What does this LAGLIDADG homing endonuclease site want from an antibody?

The chemical problem here is a mixed surface. Greasy side chains (F63, F77, L96, L100, F104, I105) sit among charged ones (E67, K71, R82, E93, E102, K107) and polar N74, N78 and T101. A binder has to cover the grease without leaving the charges and amides poorly matched. The target is a LAGLIDADG homing endonuclease from Enterobacteriaceae, and the binder is an antibody Fv with two chains, VH and VL. Structures and outcomes alike were computed, and no experiment stands behind them.

Target: MDTDFWKDFFDCFLNSWLPGIVTFALGILYSSIVEKRKLRQKLKNDLLEIFIPVFNSGNKITFEIAENTYKKMNGTFNTYQRIYPGIFKREAEKRLSELLTEGFIIKGNINKKFFEPDDIEKLIKAL

Starting design: VH: EVQLVESGGGLVQPGGSLRLSCAASGYSLFPNLMHWVRQAPGKGLEWVGYNYALDGKTNYNEKFKGRFTISSDKSKNTAYLQMNSLRAEDTAVYYCSRSEIPYILSYWGQGTLVTVSS VL: DIQMTQSPSSLSASVGDRVTITCRASQAIDNAVAWYQQKPGKAPKLLIYSAKYLKTGVPSRFSGSGSGTDFTLTISSLQPEDFATYYCQEFYSKIDTFGQGTKVEIK

Computed backbone of the complex, before any changes:
Amino acid sequence: MDTDFWKDFFDCFLNSWLPGIVTFALGILYSSIVEKRKLRQKLKNDLLEIFIPVFNSGNKITFEIAENTYKKMNGTFNTYQRIYPGIFKREAEKRLSELLTEGFIIKGNINKKFFEPDDIEKLIKAL
Amino acid sequence: EVQLVESGGGLVQPGGSLRLSCAASGYSLFPNLMHWVRQAPGKGLEWVGYNYALDGKTNYNEKFKGRFTISSDKSKNTAYLQMNSLRAEDTAVYYCSRSEIPYILSYWGQGTLVTVSS
Amino acid sequence: DIQMTQSPSSLSASVGDRVTITCRASQAIDNAVAWYQQKPGKAPKLLIYSAKYLKTGVPSRFSGSGSGTDFTLTISSLQPEDFATYYCQEFYSKIDTFGQGTKVEIK
Repeated sequence: MDTDFWKDFFDCFLNSWLPGIVTFALGILYSSIVEKRKLRQKLKNDLLEIFIPVFNSGNKITFEIAENTYKKMNGTFNTYQRIYPGIFKREAEKRLSELLTEGFIIKGNINKKFFEPDDIEKLIKAL
Repeated sequence: EVQLVESGGGLVQPGGSLRLSCAASGYSLFPNLMHWVRQAPGKGLEWVGYNYALDGKTNYNEKFKGRFTISSDKSKNTAYLQMNSLRAEDTAVYYCSRSEIPYILSYWGQGTLVTVSS
Repeated sequence: DIQMTQSPSSLSASVGDRVTITCRASQAIDNAVAWYQQKPGKAPKLLIYSAKYLKTGVPSRFSGSGSGTDFTLTISSLQPEDFATYYCQEFYSKIDTFGQGTKVEIK
């Protein structure tokens, strides 16, 4: 094989193969972005489901509802944080961590911050 | 189910050091607070402190501050109590406890005995 | 720091008796009290938190009451498995303080 073979090979590669390689690499990147968006939507839906009893309770949140909501929030946050590193946006992760650290009980009473509709909506939007 | 197993207790000389471990099994251990509580033979419960594994925040009973250090290893699902400058009055069963509801001690291990004597 | 004083230090009772244990805080602590049961050679077990909320799985014969400084644990009909030492605990600040304990013994 002479130098003309290698020149023809590189010309074919650049004109025929390189566009395909670039398209394949962009396809992998796009698929990764789509999967991460799907996971965030699932996370958002899981969190909304957890707060359904809170929304239905209005201002009459019982200790049973509060405890169950907290346990589900804590479990969901731990699961997603451990299994899918980087799934939480920075602001959402900070808000979740602050709420879970403070807990659902303050001075023996239900922590209103944990169950305030406006704060829950802000958390969901930050996802 | 959540299980907590303490280990590392034993006999140690006054002035010595000892590190206790609390291995957790089950789920939802973190980001919860991990507490250490001790009980001298025939005596009541005495809170030592807590560590919050997610961010490393700690708080201690002032009685032990400077001598005892509470830490955790998130990858091993284990909390630690490092005890230094041990005295005879530190002889006790040491419990770890998980606070599923912060500052309320929901789950307890079976304890590990630390004996400090010459 | 907040001090928790239990009374009595011990009591003797028979199966079926109503048992009342009290705990007094050195300052008002709202509802920030938990109650624990400890049997000899065993770790403590959480019974009640927020003064009156019964933890899931704890028998309904256990109840808690009080607010502010004075708190009560009541066992409505004492059972053989209830002979144990009981502790109150405050969690008003981010520091936990236990009462000295109340031993419930068989008469």

Numbering runs sequentially along each chain. Each mutant below was built on the best design so far, which at first was the starting design.

1. The first mutant carried VL A32P and S50D, and it was a poorer predicted binder, so neither edit was kept. In CDR-L1, A32 had packed on target K107. In CDR-L2, S50 had packed on F63 and G108 and made a side-chain H-bond to the G108 backbone. The mutant gave no reliable modelled pose, so its new contacts are unknown. One possible reason is that S50D put a charge beside greasy F63.

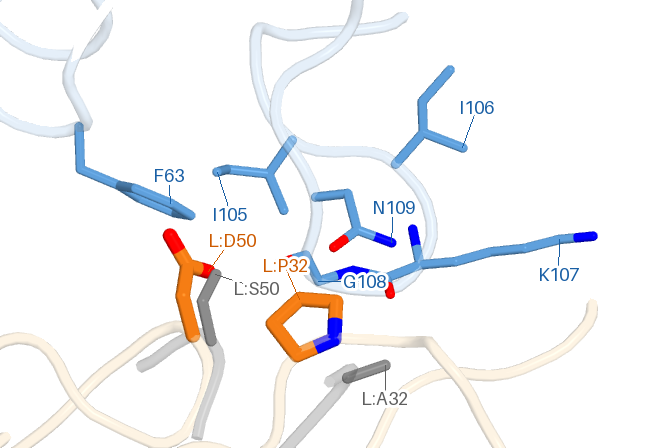
VL S50D and A32P laid onto the earlier design's pose, with the old side chains gray, the new ones orange and target residues including F63, K107 and G108 blue. These views use one predicted model apiece and draw its polar contacts as dashes; the text counts only contacts that most of the models share.

2. Next came VH I101L and P102L with VL F91I and Y92H. This mutant was predicted to bind more weakly, and the best design so far stayed as it was. In CDR-H3, I101 had packed on F104 and I105, and P102 on G103. In CDR-L3, F91 had covered I105 and G108, while Y92 lay against K107. Again the model could not place the mutant with confidence. Losing the aromatic ring of F91 may have hurt, but four edits moved together.

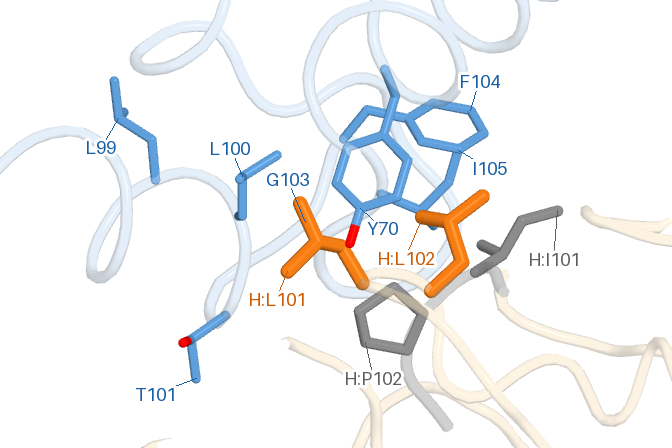
VH I101L and P102L laid onto the earlier design's pose, near target residues G103, F104 and I105.

3. VH L54I and I101L were combined with VL A32N and Y49F. The result was a poorer predicted binder, and all four edits were dropped. VL Y49, a framework residue, had packed on F63, E67, F104 and I105 and made an H-bond to E67. Phenylalanine has no hydroxyl, so that H-bond was probably lost, though no trustworthy pose was available to show it. VH L54 had only grazed S97. The other two edits replaced contacts with F104, I105 and K107, and the four effects can't be separated.

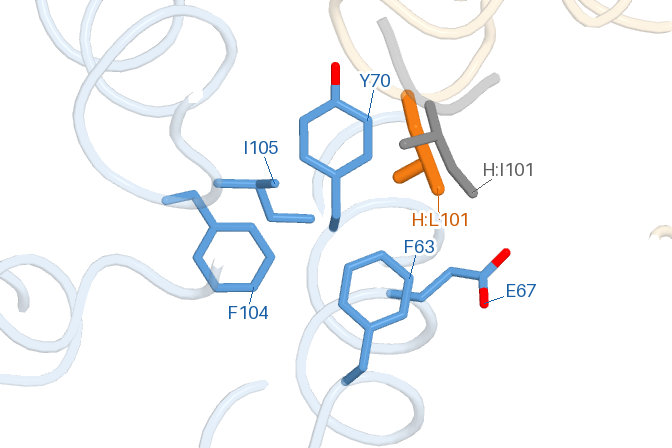
VH I101L near target residues F63, E67, Y70, F104 and I105.

4. The mutant with VH S28G and VL Y49K was a better predicted binder, and it became the best design so far. K49 kept its packing on F63 and swapped the H-bond to E67 for a salt bridge, but gave up F104 and I105 and sat near the like charge of K71. S28 had only brushed N78, and G28 made no steady contact. S50 also lost its contacts with F63 and the G108 backbone. The likeliest gain is the pairing of opposite charges at E67, though S28G was not tested apart from it.

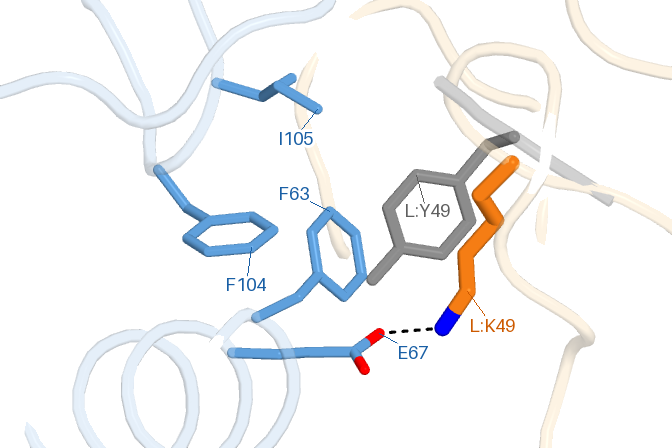
VL Y49K near target residues F63, E67, F104 and I105.

5. Four VH edits followed: P31T, N32Y, Y52L and E100D. This mutant was predicted to bind far more tightly, and all four were carried forward. P31 had only packed on N78. T31 made H-bonds to N74 and N78, through both its backbone and its side chain, and packed on F77, N78 and L100. Y32 replaced an H-bond to N74 with packing on N74 and N78. L52 moved from T101 to S97 and L100, while D100 still packed on K71 but no longer formed E100's salt bridge. A small polar threonine plausibly suits the two asparagines, but the pose shifted as well, so no single edit earns the credit.

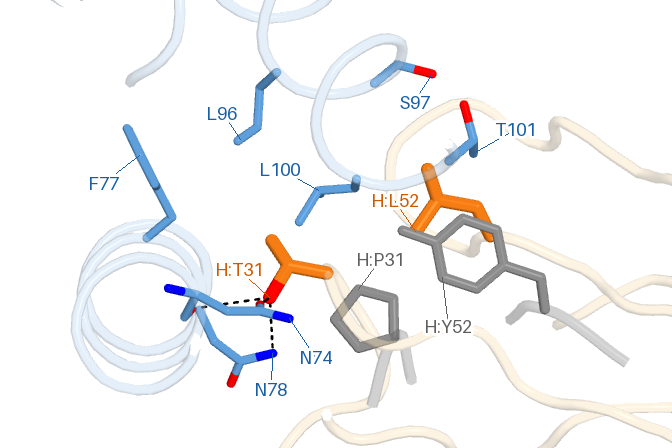
VH P31T and Y52L near target residues N74, F77, N78, S97 and L100.

6. VH Y27D, L29H, F30T and L33Y gave a poorer predicted binder, and the best design so far was retained. F30 had packed on N78, Q81 and R82. T30 kept only a backbone H-bond to N78, probably because it is too small to cover the rest. D27 gained an H-bond to T79, and Y33 gained packing on T101 and an H-bond to its backbone. H29 grazed N78 as L29 had. Meanwhile T31 lost two of its H-bonds to N74.

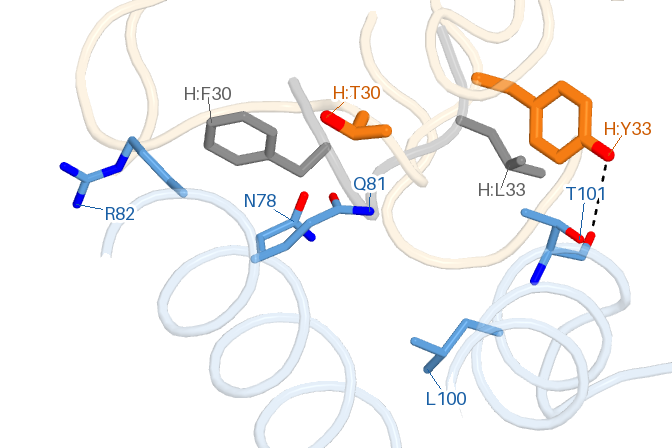
VH F30T and L33Y near target residues N78, Q81, R82, L100 and T101.

7. VH L33W was paired with VL K94R. The mutant was predicted to bind far more weakly, so both edits were rejected. L33 had merely grazed L100 and T101, whereas W33 packed on T101. Nearby, L52 lost S97 and L100, perhaps because the larger ring crowded it. In CDR-L3, K94 had formed a salt bridge with E102, yet R94 made no steady contact despite carrying the same charge. The two effects can't be pulled apart.

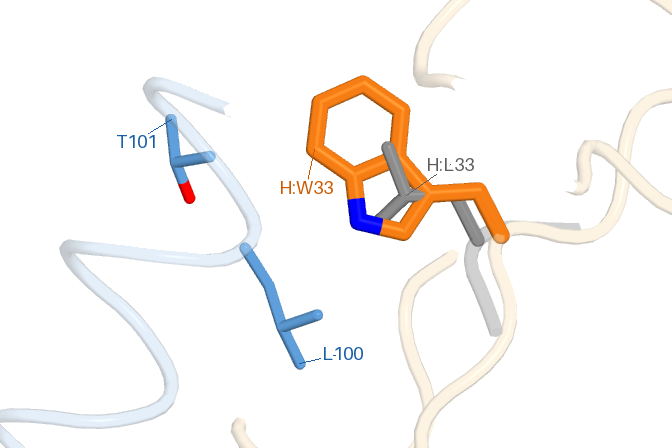
VH L33W near target residues L100 and T101.

8. VH F30W, D55N and I101N came with VL Y53H. Together they made a poorer predicted binder, and none was adopted. W30, N55 and H53 all kept the contacts of the residues they replaced: N78, Q81 and R82 for W30, S97 for N55 and F63 for H53. N101 held on to F104 and reached I105, but lost E67. A polar side chain may be a poor match for that greasy patch. The unedited K94 also lost its salt bridge with E102.

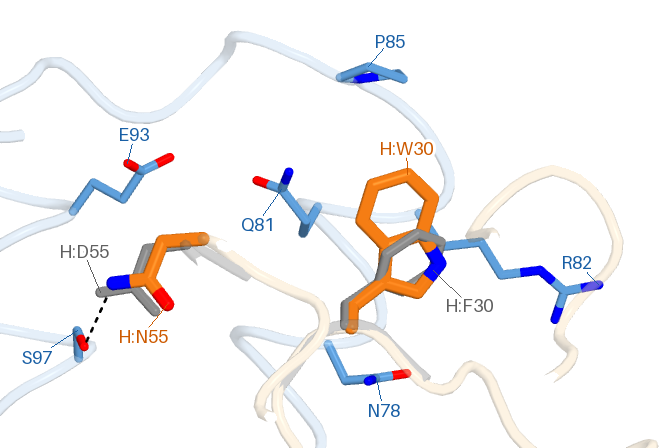
VH F30W and D55N near target residues N78, Q81, R82 and S97.

9. Two VL edits, Y53A and Y92G, were predicted to bind more tightly than the best design so far, and this mutant replaced it. A53 still packed on F63 despite its small size. Y92 had only skimmed K107, and G92 only skimmed I105. Elsewhere, A32 gained packing on I105 and K49 on E67. The bulk of the two tyrosines was apparently not needed, though which edit mattered more is unknown.

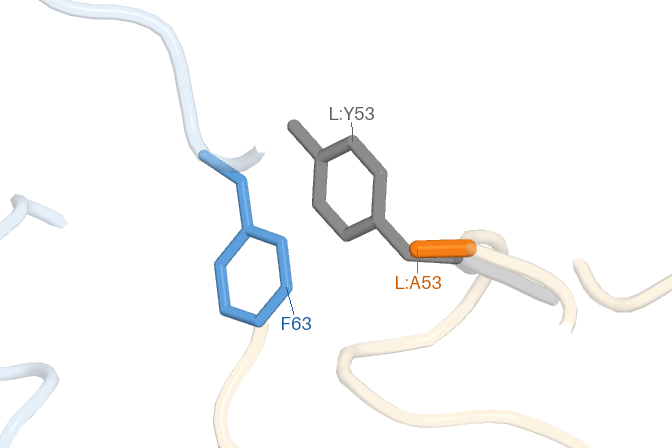
VL Y53A near target residue F63.

10. VH L33F was tried with VL K49Y, which restored the original framework residue. This was a poorer predicted binder, and K49 and L33 stayed. Y49 regained F104 and I105 but traded the salt bridge with E67 for an H-bond. F33 packed on T101, and its extra size may have disturbed CDR-H1: F30 lost N78 and R82, and T31 lost its side-chain H-bond to the N74 backbone. The pose also shifted, which blurs the cause.

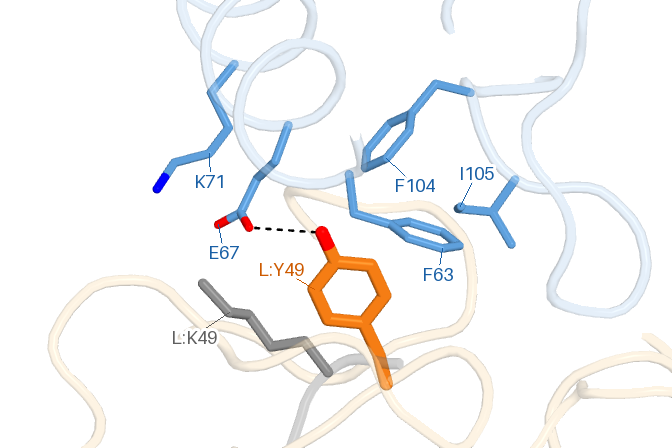
VL K49Y near target residues F63, E67, K71, F104 and I105.

11. VH I101P joined VL K49Y in a mutant that was predicted to bind more weakly, and the best design so far was unchanged. I101 had packed on E67, Y70, K71 and F104. P101 kept all but E67, perhaps because it is smaller. Y49 held E67 through an H-bond but no longer covered F63, and A53 lost F63 too.

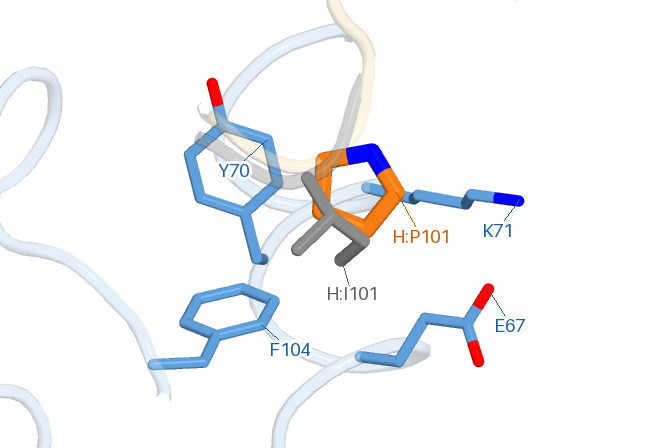
VH I101P near target residues E67, Y70, K71 and F104.

12. VH Y32W, L33G, D100L and Y103F made a far poorer predicted binder, and all four were discarded. W32 kept N74 but lost N78, G33 touched nothing steadily, and L100 still packed on K71. The clearest change was at Y103, which had packed on T101 and G103 and made a side-chain H-bond to the T101 backbone. F103 lacks the hydroxyl for that bond and lost the packing as well, a likely part of the drop.

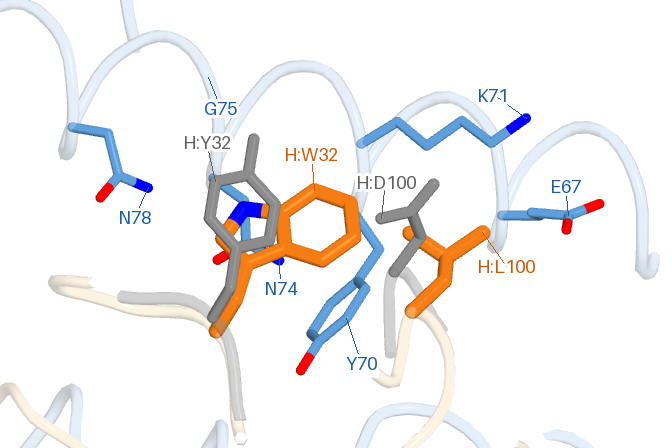
VH Y32W and D100L near target residues K71, N74 and N78.

13. VL N31Y and K49Y left predicted binding about level, so the best design so far was kept. Y31 packed on I105 and G108, which N31 had only grazed. Y49 stayed on F63 and E67, with an H-bond in place of the salt bridge. VH D100 lost K71 and VL A53 lost F63, so gains and losses may have balanced.

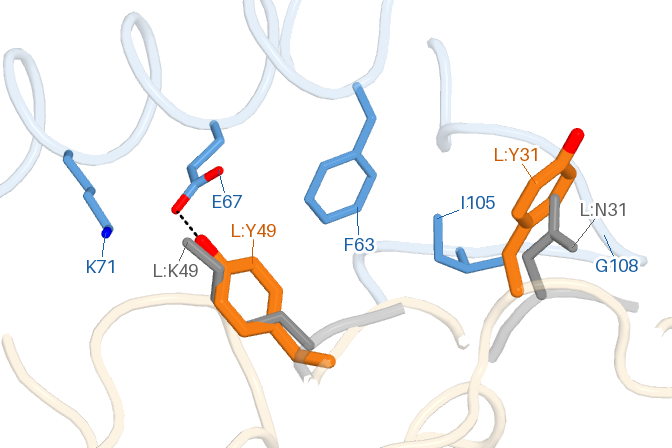
VL K49Y and N31Y near target residues F63, E67, K71, I105 and G108.

14. VL S50F and A53I also came out roughly even, and neither was taken up. F50 spread from F63 onto F104 and I105, a sensible place for an aromatic ring. I53, however, barely reached F63, K49 lost its packing there, and D100 lost K71. The wider greasy contact may have been offset by these losses.

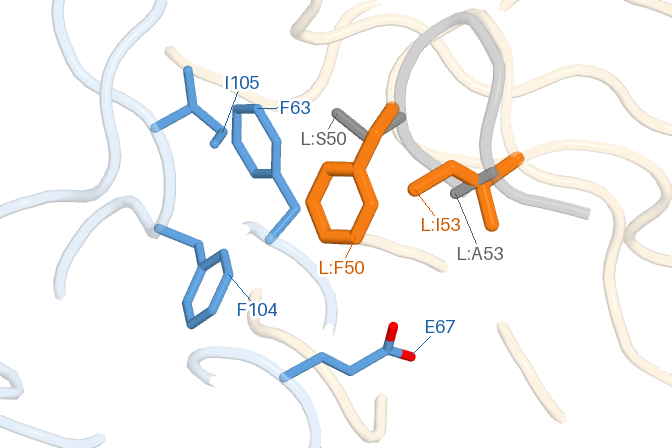
VL S50F and A53I near target residues F63, E67, F104 and I105.

15. With VH D100P and I101F, the mutant was predicted to bind far more weakly, and the best design so far held. F101 covered F63, A66, E67, Y70 and F104, so more contact at this position did not rescue it. P100 lost K71, and with it went a negative charge facing a positive one, a possible cause. F30 also lost N78 and R82, and G28 lost its backbone H-bond to N78.

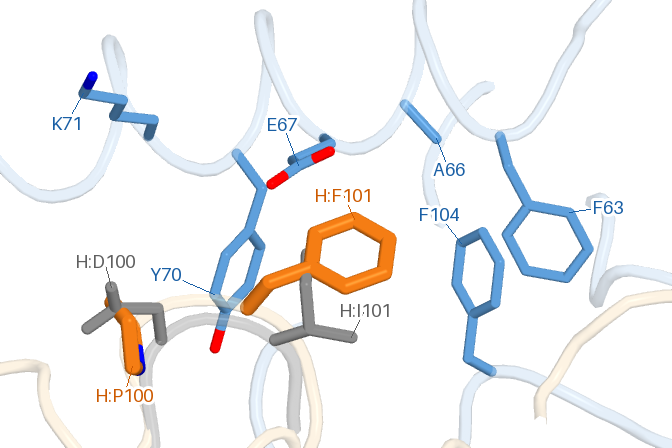
VH I101F and D100P near target residues F63, E67, Y70, K71 and F104.

16. The last mutant carried VH Y32Q and L52Y, and it was a far poorer predicted binder, so both edits were refused. Q32 only grazed N74 and N78, where Y32 had packed, perhaps for want of an aromatic ring. Y52 kept S97 and L100 and added T101, so its own contacts don't explain the drop. F30 and G28 again lost their contacts with N78.

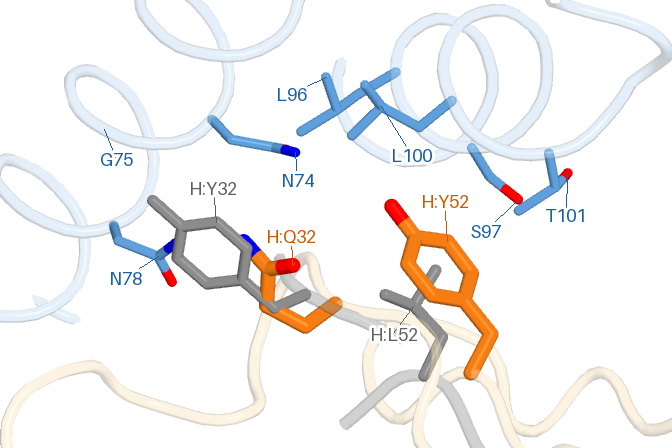
VH L52Y and Y32Q near target residues N74, N78, S97, L100 and T101.

The overall best was therefore the mutant from paragraph 9. It carries VH S28G, P31T, N32Y, Y52L and E100D with VL Y49K, Y53A and Y92G, and it is predicted to bind far more tightly than the starting design.

Final design: VH: EVQLVESGGGLVQPGGSLRLSCAASGYGLFTYLMHWVRQAPGKGLEWVGYNLALDGKTNYNEKFKGRFTISSDKSKNTAYLQMNSLRAEDTAVYYCSRSDIPYILSYWGQGTLVTVSS VL: DIQMTQSPSSLSASVGDRVTITCRASQAIDNAVAWYQQKPGKAPKLLIKSAKALKTGVPSRFSGSGSGTDFTLTISSLQPEDFATYYCQEFGSKIDTFGQGTKVEIK

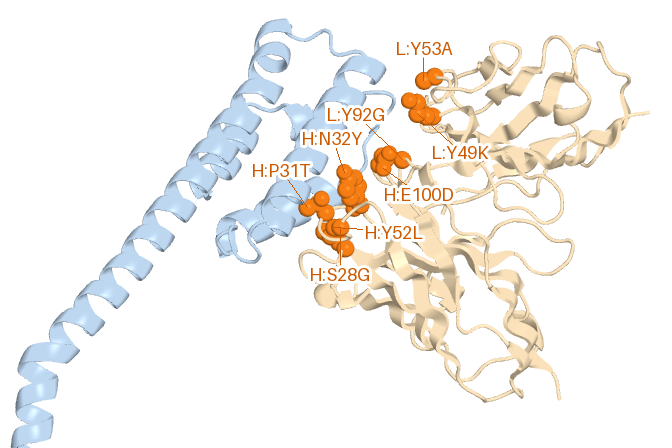
The whole final complex, with the target pale blue, the binder pale orange and side chains that differ from the start shown as orange spheres.

What does this target want? The predictions favor a CDR-H1 that meets the N74 and N78 helix with a small polar residue at VH 31, an aromatic at 30 and tyrosine at 32. VH 33 is best left as leucine, since tyrosine, tryptophan, phenylalanine and glycine all came with losses. Leucines at VH 52 and 54 suit the greasy patch around L96 and L100, and Y103 should keep its hydroxyl for the T101 backbone. In CDR-H3, an acid at 100 suits K71, and isoleucine at 101 outlasted leucine, asparagine, proline and phenylalanine.

On VL, position 49 needs a side chain that can engage E67. Lysine is favored, but tyrosine came out level in one pairing. K94 is worth keeping for E102. Small residues serve at 53 and 92, and position 50 seems to tolerate an aromatic but perhaps not an acid. Avoid bulk at VH 33, polar residues at VH 101 and the loss of charge at VH 100. Nearly all of this comes from edits made together, so each position deserves a test of its own.